The target is the aminoacrylate peracid reductase RutC. The site is a helical patch on its surface, where charged side chains surround small and aliphatic ones, and the binder is a 117-residue nanobody.

Target sequence: MRKRISTGSPWEPKVGYSRAVVVDDTIYISGTAGKGADVYAQTRDALATIDRVLADSGFSLSDVVQSRLVVADFDNWEAAARAHGEIYGEIRPAFSLVHALPFVDPEILVEVEAIAVRAAA

Starting nanobody: QVQLQESGGGLVQPGGSLRLSCAASGSISSGDRVGWYRQAPGKQREPVAISLSPSIKDYAEPVKGRFTISRDNAQNKVYLQMNSLKPEDTAVYYCWLEEYGSDEESWGQGTQVTVSS

Backbone model:
Amino acid sequence: MRKRISTGSPWEPKVGYSRAVVVDDTIYISGTAGKGADVYAQTRDALATIDRVLADSGFSLSDVVQSRLVVADFDNWEAAARAHGEIYGEIRPAFSLVHALPFVDPEILVEVEAIAVRAAA
Amino acid sequence: QVQLQESGGGLVQPGGSLRLSCAASGSISSGDRVGWYRQAPGKQREPVAISLSPSIKDYAEPVKGRFTISRDNAQNKVYLQMNSLKPEDTAVYYCWLEEYGSDEESWGQGTQVTVSS
Repeated sequence: MRKRISTGSPWEPKVGYSRAVVVDDTIYISGTAGKGADVYAQTRDALATIDRVLADSGFSLSDVVQSRLVVADFDNWEAAARAHGEIYGEIRPAFSLVHALPFVDPEILVEVEAIAVRAAA
Repeated sequence: QVQLQESGGGLVQPGGSLRLSCAASGSISSGDRVGWYRQAPGKQREPVAISLSPSIKDYAEPVKGRFTISRDNAQNKVYLQMNSLKPEDTAVYYCWLEEYGSDEESWGQGTQVTVSS
């Protein structure tokens, strides 16, 4: 079974993406930005948004098996990694950190992707 | 605009505990940021404990390990469990909510917490 999760953004149909896609007991979460003055704050807020999407879809942060940080402010990558580690320190998903050129919105310093897998009921 | 009302403040001895409660007039969604600020006499209001999401919480350094924020979205309540209280925790404690999307803030009227022997 496949289910698309939407936030209602008009860009979803225009660009052809979903907030997340659920396939059975797996959820794939699109790149997620967060609010904040720096890459640390943006990473923490992006992870809070991911937590909300997971909770609304019947998952939790402890179900996350893969996380990716896409960092445009790469000189400060350690601050993004620190924010990630504070939240995922016990969960410890598979992880990559990649350097990106600036996003379409230059105020965005980081986007976070996630894949989560829950136990079948 | 959500209306917030705090309760549970009072006078307590050092080392004691209090549980603050905040009732919201409207629904608290999982995406809302909710929390507690405090203001001591002559000082600026400062964050104490913020629940950014269901699982992600920020605590001010002086209260880490002693205070715990929780929320019950079904009952539209936010709690602050305060343990091992110290005289420097004396302040008016304010409930705070920021609505997801609109970023509109709501504040309670405050509840006094006094830690004194």

Every structure and binding effect here is a model prediction, so experiments could tell a different story. Residues are numbered sequentially along each chain, with no antibody numbering scheme.

At the start, the binder's CDR2 lies along the helix. Its L52 rests on target A48, its S53 and S55 hydrogen bond to target D51, its I56 sits among target L47, A48, L61 and I87, and its D58 pairs with target R44. In CDR3, Y100 leans on target R52, while E98 and D103 form salt bridges with target K35. The binder's R33, in CDR1, is close to that same lysine.

Each step mutates the best design so far, which I'll call the parent. Mutations always refer to the binder.

## Step 1: I56W

Introduced into this binder, I56W is predicted to be a large setback for binding. The parent's isoleucine fits against the hydrophobic group of target L47, A48, L61 and I87, whereas the tryptophan variant has no reliable docked position. Tryptophan is also hydrophobic, but its broad, rigid ring probably cannot fit where a compact branched chain does. The parent stays.

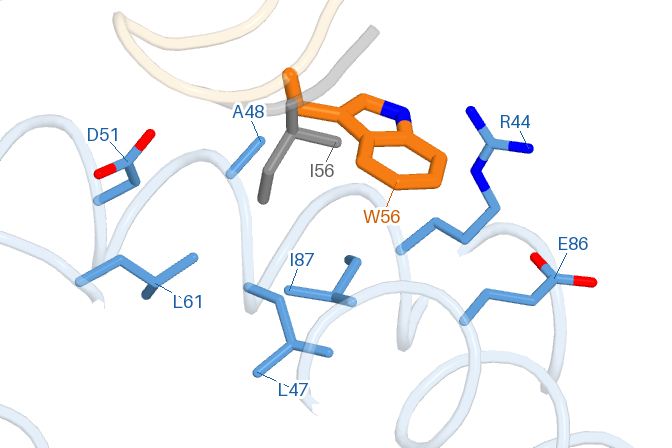
I56W beside target L47, A48, L61 and I87, with the old side chain in gray, the new one in orange and target residues in blue. Each close-up shows one of several predicted models, with close polar atoms joined by dashes; the description keeps to bonds found in a majority of the models.

## Step 2: S30V, D58E, E104D

Swapping in S30V, D58E and E104D should leave the nanobody a stronger binder. In CDR1, the serine only grazes target R52 and D56, while the valine settles on target A55, a natural partner for a small nonpolar group. Position 58 keeps its salt bridge with target R44, and position 104 in CDR3 has no lasting contact in either form.

Elsewhere, the binder's R33 gains packing on target R52 and its P54 on target D51 and A55. Its I56 loses target L61, and its D103 lets go of target K35. Closer seating on the helix may explain the gain, though this step cannot credit any single mutation.

All three carry forward. In this new parent, binder R33 pairs with target D45 and binder E98 with target R52.

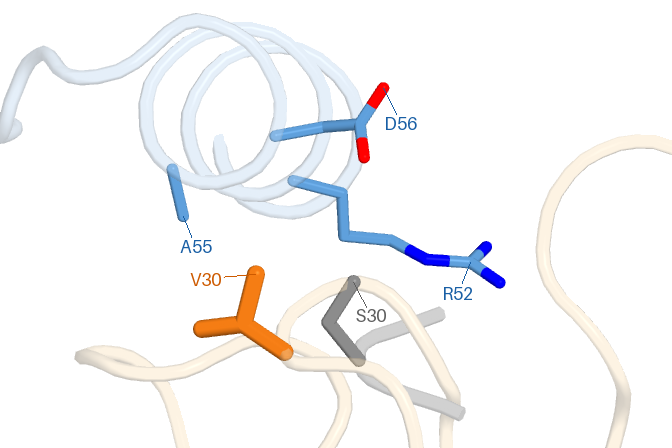
S30V with target R52, A55 and D56.

## Step 3: E58D

The binder with E58D is expected to bind about as avidly as the parent. This puts the original aspartate back in CDR2, and either acid reaches target R44 for a salt bridge. Arginine's flexibility presumably absorbs the difference in length. That also suggests D58E contributes little to the gain in step 2. The parent keeps E58.

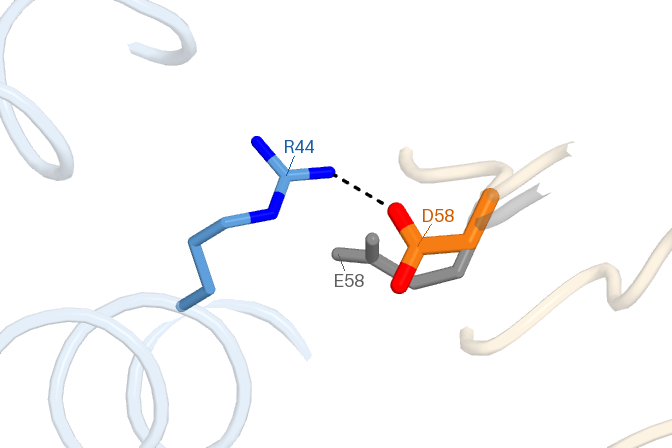
E58D with target R44.

## Step 4: L52Y

Bearing L52Y, the binder is predicted to bind much less strongly. The leucine sits on target A48, and with tyrosine there the model finds no convincing complex. An alanine lets a partner come very close to the helix backbone, so a long aromatic side chain may hold CDR2 too far away. L52 stays.

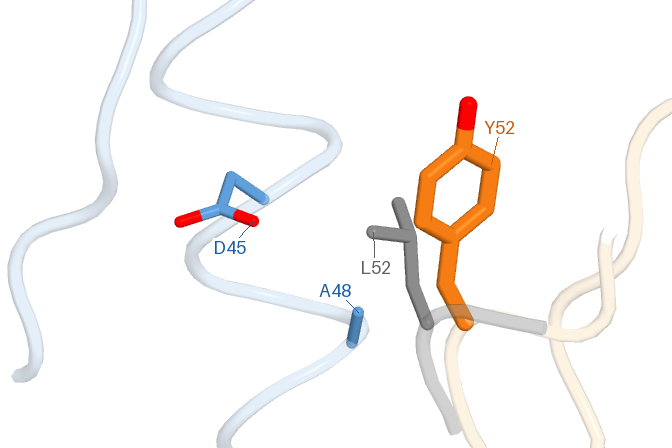
L52Y with target D45 and A48.

## Step 5: Y100F

In the model, Y100F is a roughly neutral change for binding. The CDR3 tyrosine lies against target R52 and D56, and phenylalanine keeps those contacts while also touching target V53. The ring seems to be enough here, with the hydroxyl contributing little. The extra contact brings no clear benefit, so Y100 remains.

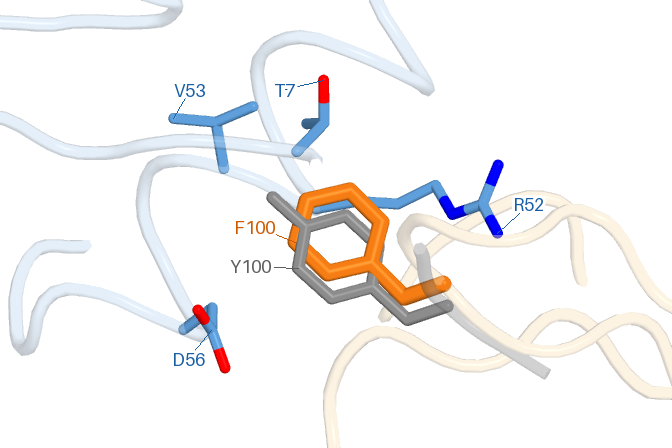
Y100F with target T7, R52, V53 and D56.

## Step 6: G31F, P54I, Y100F

Swapping in G31F, P54I and Y100F is expected to leave a weaker binder. In CDR1, F31 keeps the glycine's backbone hydrogen bond to target R52 and adds packing on target R52, V53 and D56. F100 leaves that area for target T7, as though the two rings compete for it. In CDR2, I54 only skims target D51 and A55, where the proline sat snugly.

The binder's V30 also comes off target A55 and its R33 stops packing on target R52, although its S53 picks up that arginine and its D103 regains target K35. Since Y100F alone is neutral, I suspect the other mutations or the combination. None is kept.

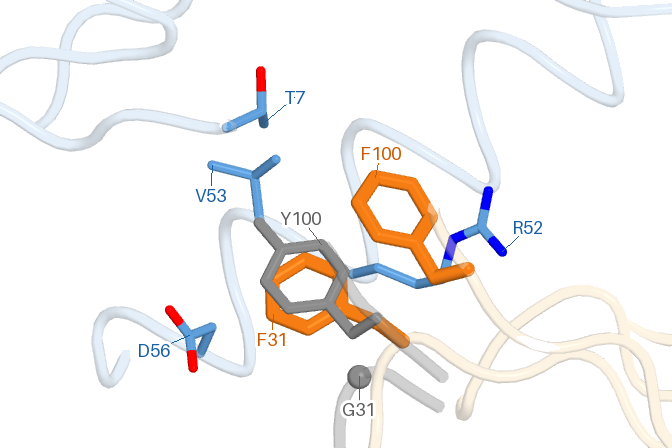
G31F and Y100F with target T7, R52, V53 and D56.

## Step 7: R33S, S55A, I56F

The binder with R33S, S55A and I56F should bind far less avidly than the parent. Serine cannot reproduce the salt bridge from binder R33 to target D45. Alanine lacks the hydroxyl that binder S55 offers target D51, and phenylalanine puts a ring where binder I56 meets target L47, A48 and I87. No dependable pose emerges, and any of the three could be responsible. The parent is unchanged.

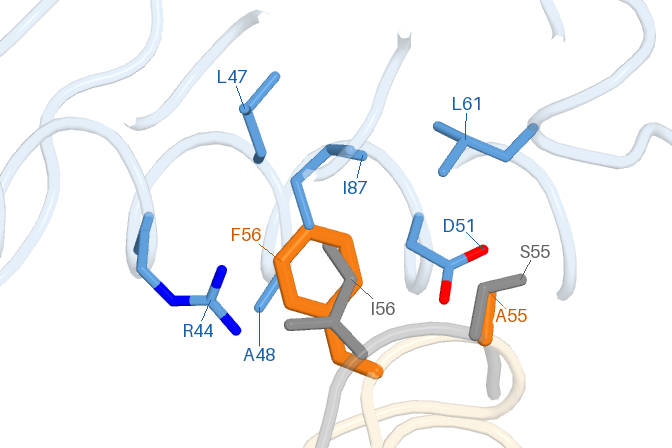
I56F and S55A with target L47, A48, D51, L61 and I87.

## Step 8: E58Y

Bearing E58Y, the binder binds with about the same predicted strength. The glutamate's salt bridge to target R44 disappears, and the tyrosine makes no stable contact in its place. That ion pair therefore looks dispensable, perhaps because water competes well for charges at the edge of an interface. With nothing gained, E58 stays.

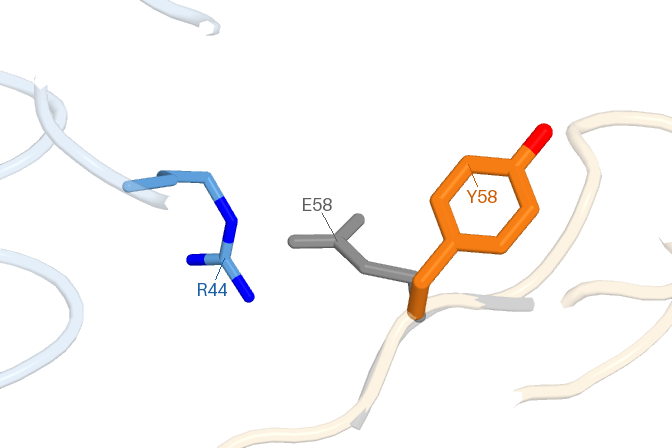
E58Y with target R44.

## Step 9: P54G, S55D, E98Y

Introduced together, P54G, S55D and E98Y are a major setback for predicted binding. In the parent, P54 rests on target D51 and A55, S55 hydrogen bonds to target D51, and E98 pairs with target R52. The variant cannot be placed with confidence.

Glycine could loosen CDR2, aspartate would bring a negative charge up to target D51, and tyrosine removes a countercharge for target R52. These explanations cannot be separated here, and all three mutations are dropped.

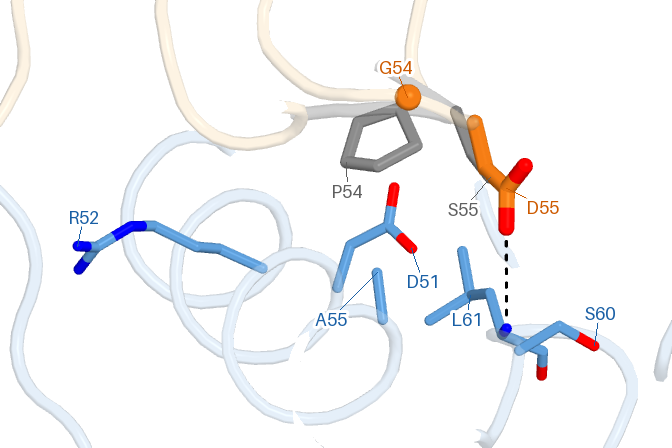
S55D and P54G with target D51, R52 and A55.

## Step 10: R33M

Swapping in R33M is predicted to leave a much weaker binder. The CDR1 arginine forms a salt bridge with target D45 and packs against target R52, despite their like charges. Methionine keeps a long, flexible chain and removes that repulsion, yet it yields no trustworthy pose. The charged tip that meets target D45 appears to be worth more than the repulsion costs. R33 stays.

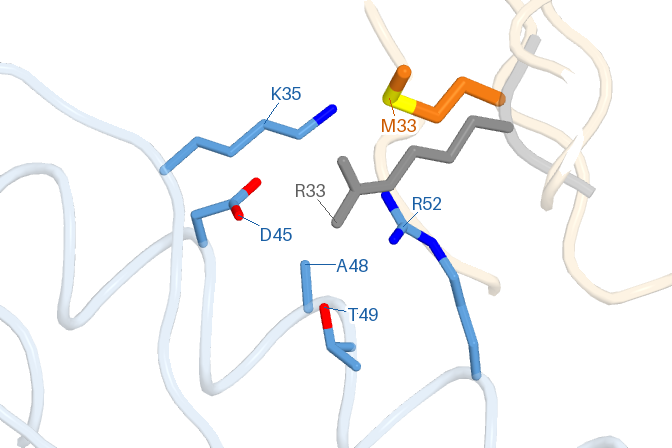
R33M with target D45, A48, T49 and R52.

## Step 11: R33N

The binder with R33N should bind much less avidly than the parent. Asparagine can donate hydrogen bonds, but it is short and uncharged, so it is unlikely to replace the arginine's reach to target D45 or its packing on target R52. Again the complex has no well-defined arrangement. Polarity alone seems insufficient, and the parent stands.

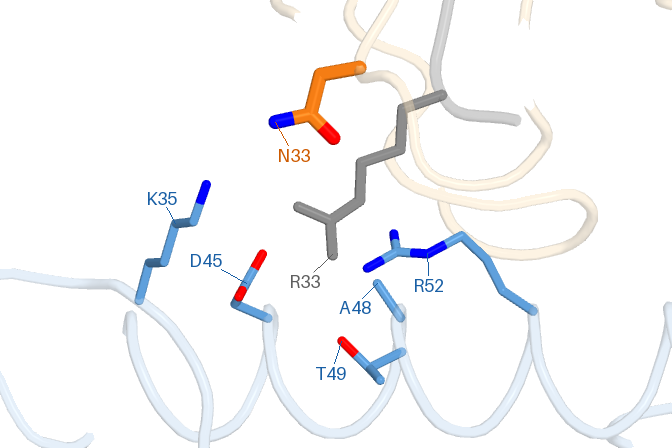
R33N with target D45, A48, T49 and R52.

## Step 12: R33W

Bearing R33W, the binder is computed to bind far less strongly. An indole could in principle stack on target R52, but it offers no positive charge to target D45, and the model gives no credible placement. Flexible, polar and aromatic replacements all fare badly, which points to the lost salt bridge as their common problem. R33 is retained.

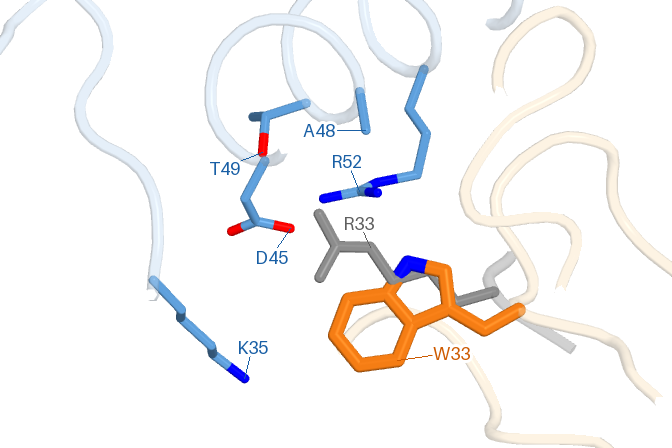
R33W with target D45, A48, T49 and R52.

## Step 13: G31N

Introduced into the parent, G31N is a predicted setback for binding. The asparagine preserves the backbone hydrogen bond to target R52 and adds packing against it. The binder's L52 and S53 also gain contact with that arginine, and its I56 recovers target L61.

In exchange, binder V30 and P54 come off target A55, and binder R33 no longer packs on target R52. The new side chain seems to shift the fit unfavorably, though the contacts alone do not show which loss matters. The mutation is not kept.

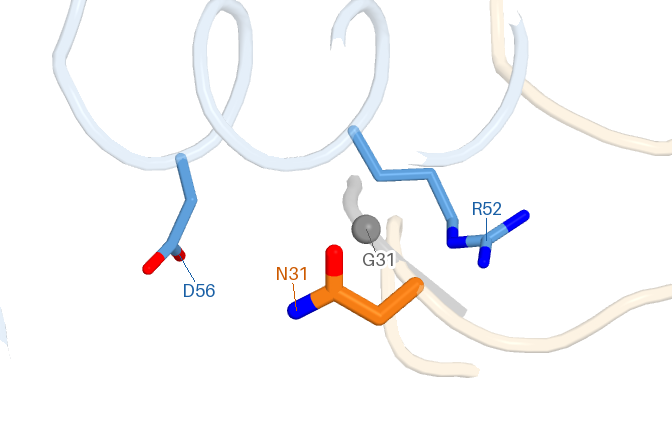
G31N with target R52 and D56.

## Step 14: S55L

Swapping in S55L should make for a weaker binder. The serine hydrogen bonds to target D51 through both its backbone and its side chain. Leucine keeps the backbone bond and packs on target D51 and L61, but it has no hydroxyl. The added nonpolar contact apparently does not make up for depriving a carboxylate of a donor. S55 stays.

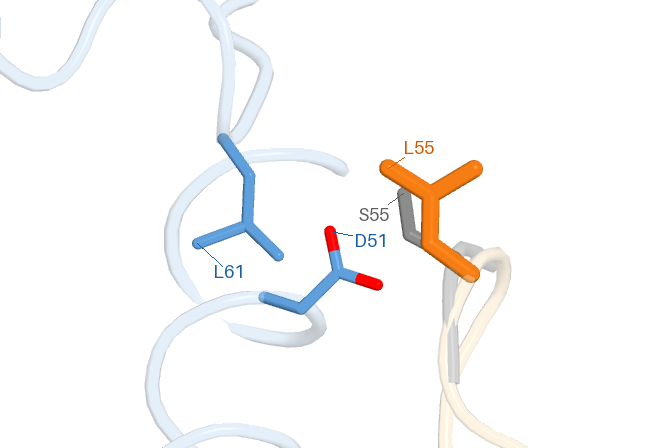
S55L with target D51 and L61.

## Step 15: L52F, P54S, S55P

The binder with L52F, P54S and S55P is expected to bind far less avidly than the parent, and its pose is unresolved. Phenylalanine brings another aromatic ring to target A48, and serine gives up the proline's fit on target D51 and A55. Proline at binder position 55 has neither a backbone NH nor a hydroxyl to offer target D51. Each is a plausible cause, and none carries forward.

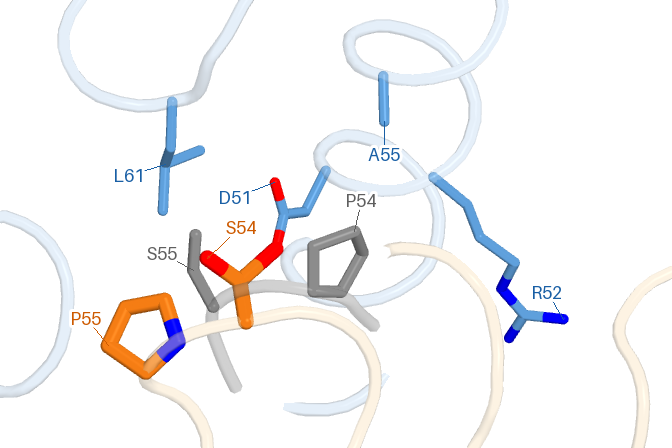
P54S and S55P with target D51, R52 and A55.

## Step 16: R33W, S53E, P54V

Bearing R33W, S53E and P54V, the binder has much weaker predicted binding and no reliable docking. The parent's S53 nestles against target A48 and hydrogen bonds to target D51, so glutamate could crowd one and repel the other. Valine replaces the proline ring that lies on target D51 and A55. However, R33W is already very damaging alone, so this says little about the other two. The parent stays.

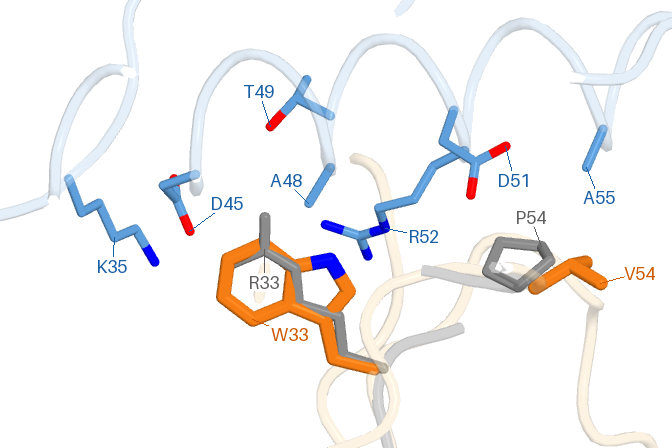
R33W and P54V, laid onto the parent's pose, with target D45, D51, R52 and A55.

## Step 17: G31P

Introduced into this binder, G31P is a predicted improvement for binding. Proline keeps the backbone hydrogen bond to target R52 and adds packing on target R52 and D56. Binder V30 and P54 lose target A55, so those contacts are evidently not essential.

Unlike the F31 and N31 variants, this one preserves the packing of binder R33 on target R52. My inference is that the compact ring adds surface without disturbing that neighbor, and it may also stiffen CDR1. G31P is kept.

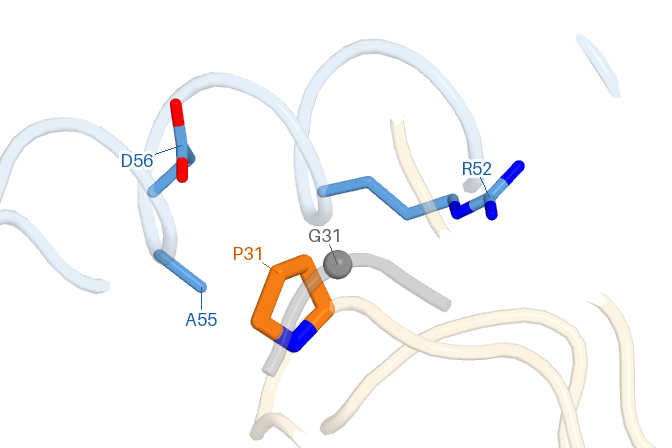
G31P with target R52, A55 and D56.

## The resulting design

The best design carries S30V, G31P, D58E and E104D. It is predicted to bind far better than the starting nanobody, with moderate confidence in the modelled interface.

Final sequence: QVQLQESGGGLVQPGGSLRLSCAASGSISVPDRVGWYRQAPGKQREPVAISLSPSIKEYAEPVKGRFTISRDNAQNKVYLQMNSLKPEDTAVYYCWLEEYGSDDESWGQGTQVTVSS

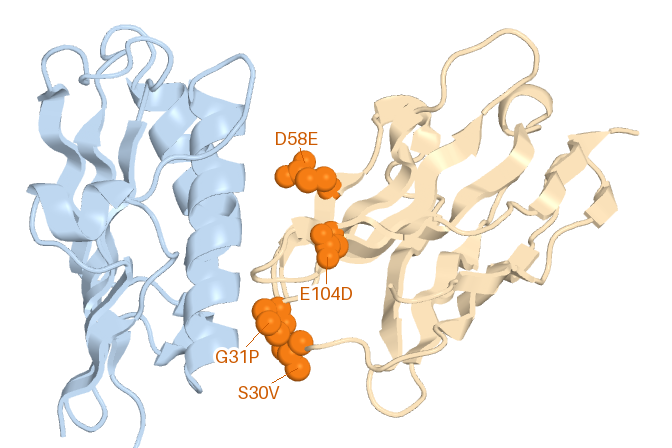
The whole final complex, with the target in pale blue, the binder in pale orange and the side chains that differ from the start as orange spheres.

## What this target wants

The predictions favor a binder that fits closely along the helix and satisfies its acidic side chains. That means arginine at binder position 33 for target D45, and small hydrogen bond donors for target D51. The serine at binder position 55 has direct support, while the one at 53 is only changed in combination. Around target L47, A48 and I87, the model prefers the aliphatic side chains of binder L52 and I56.

Near target R52 and D56, it favors proline at binder position 31 and accepts either tyrosine or phenylalanine at 100. Binder P54 and E98 are sensible to keep, though neither is tested alone. Binder position 58 is forgiving, even without its salt bridge to target R44.

The predictions argue against large aromatics at binder positions 52 and 56, removing the charge at 33, and trading the hydroxyl at 55 for hydrophobic bulk. Extra contacts are no guarantee of a gain when they come at the expense of these features.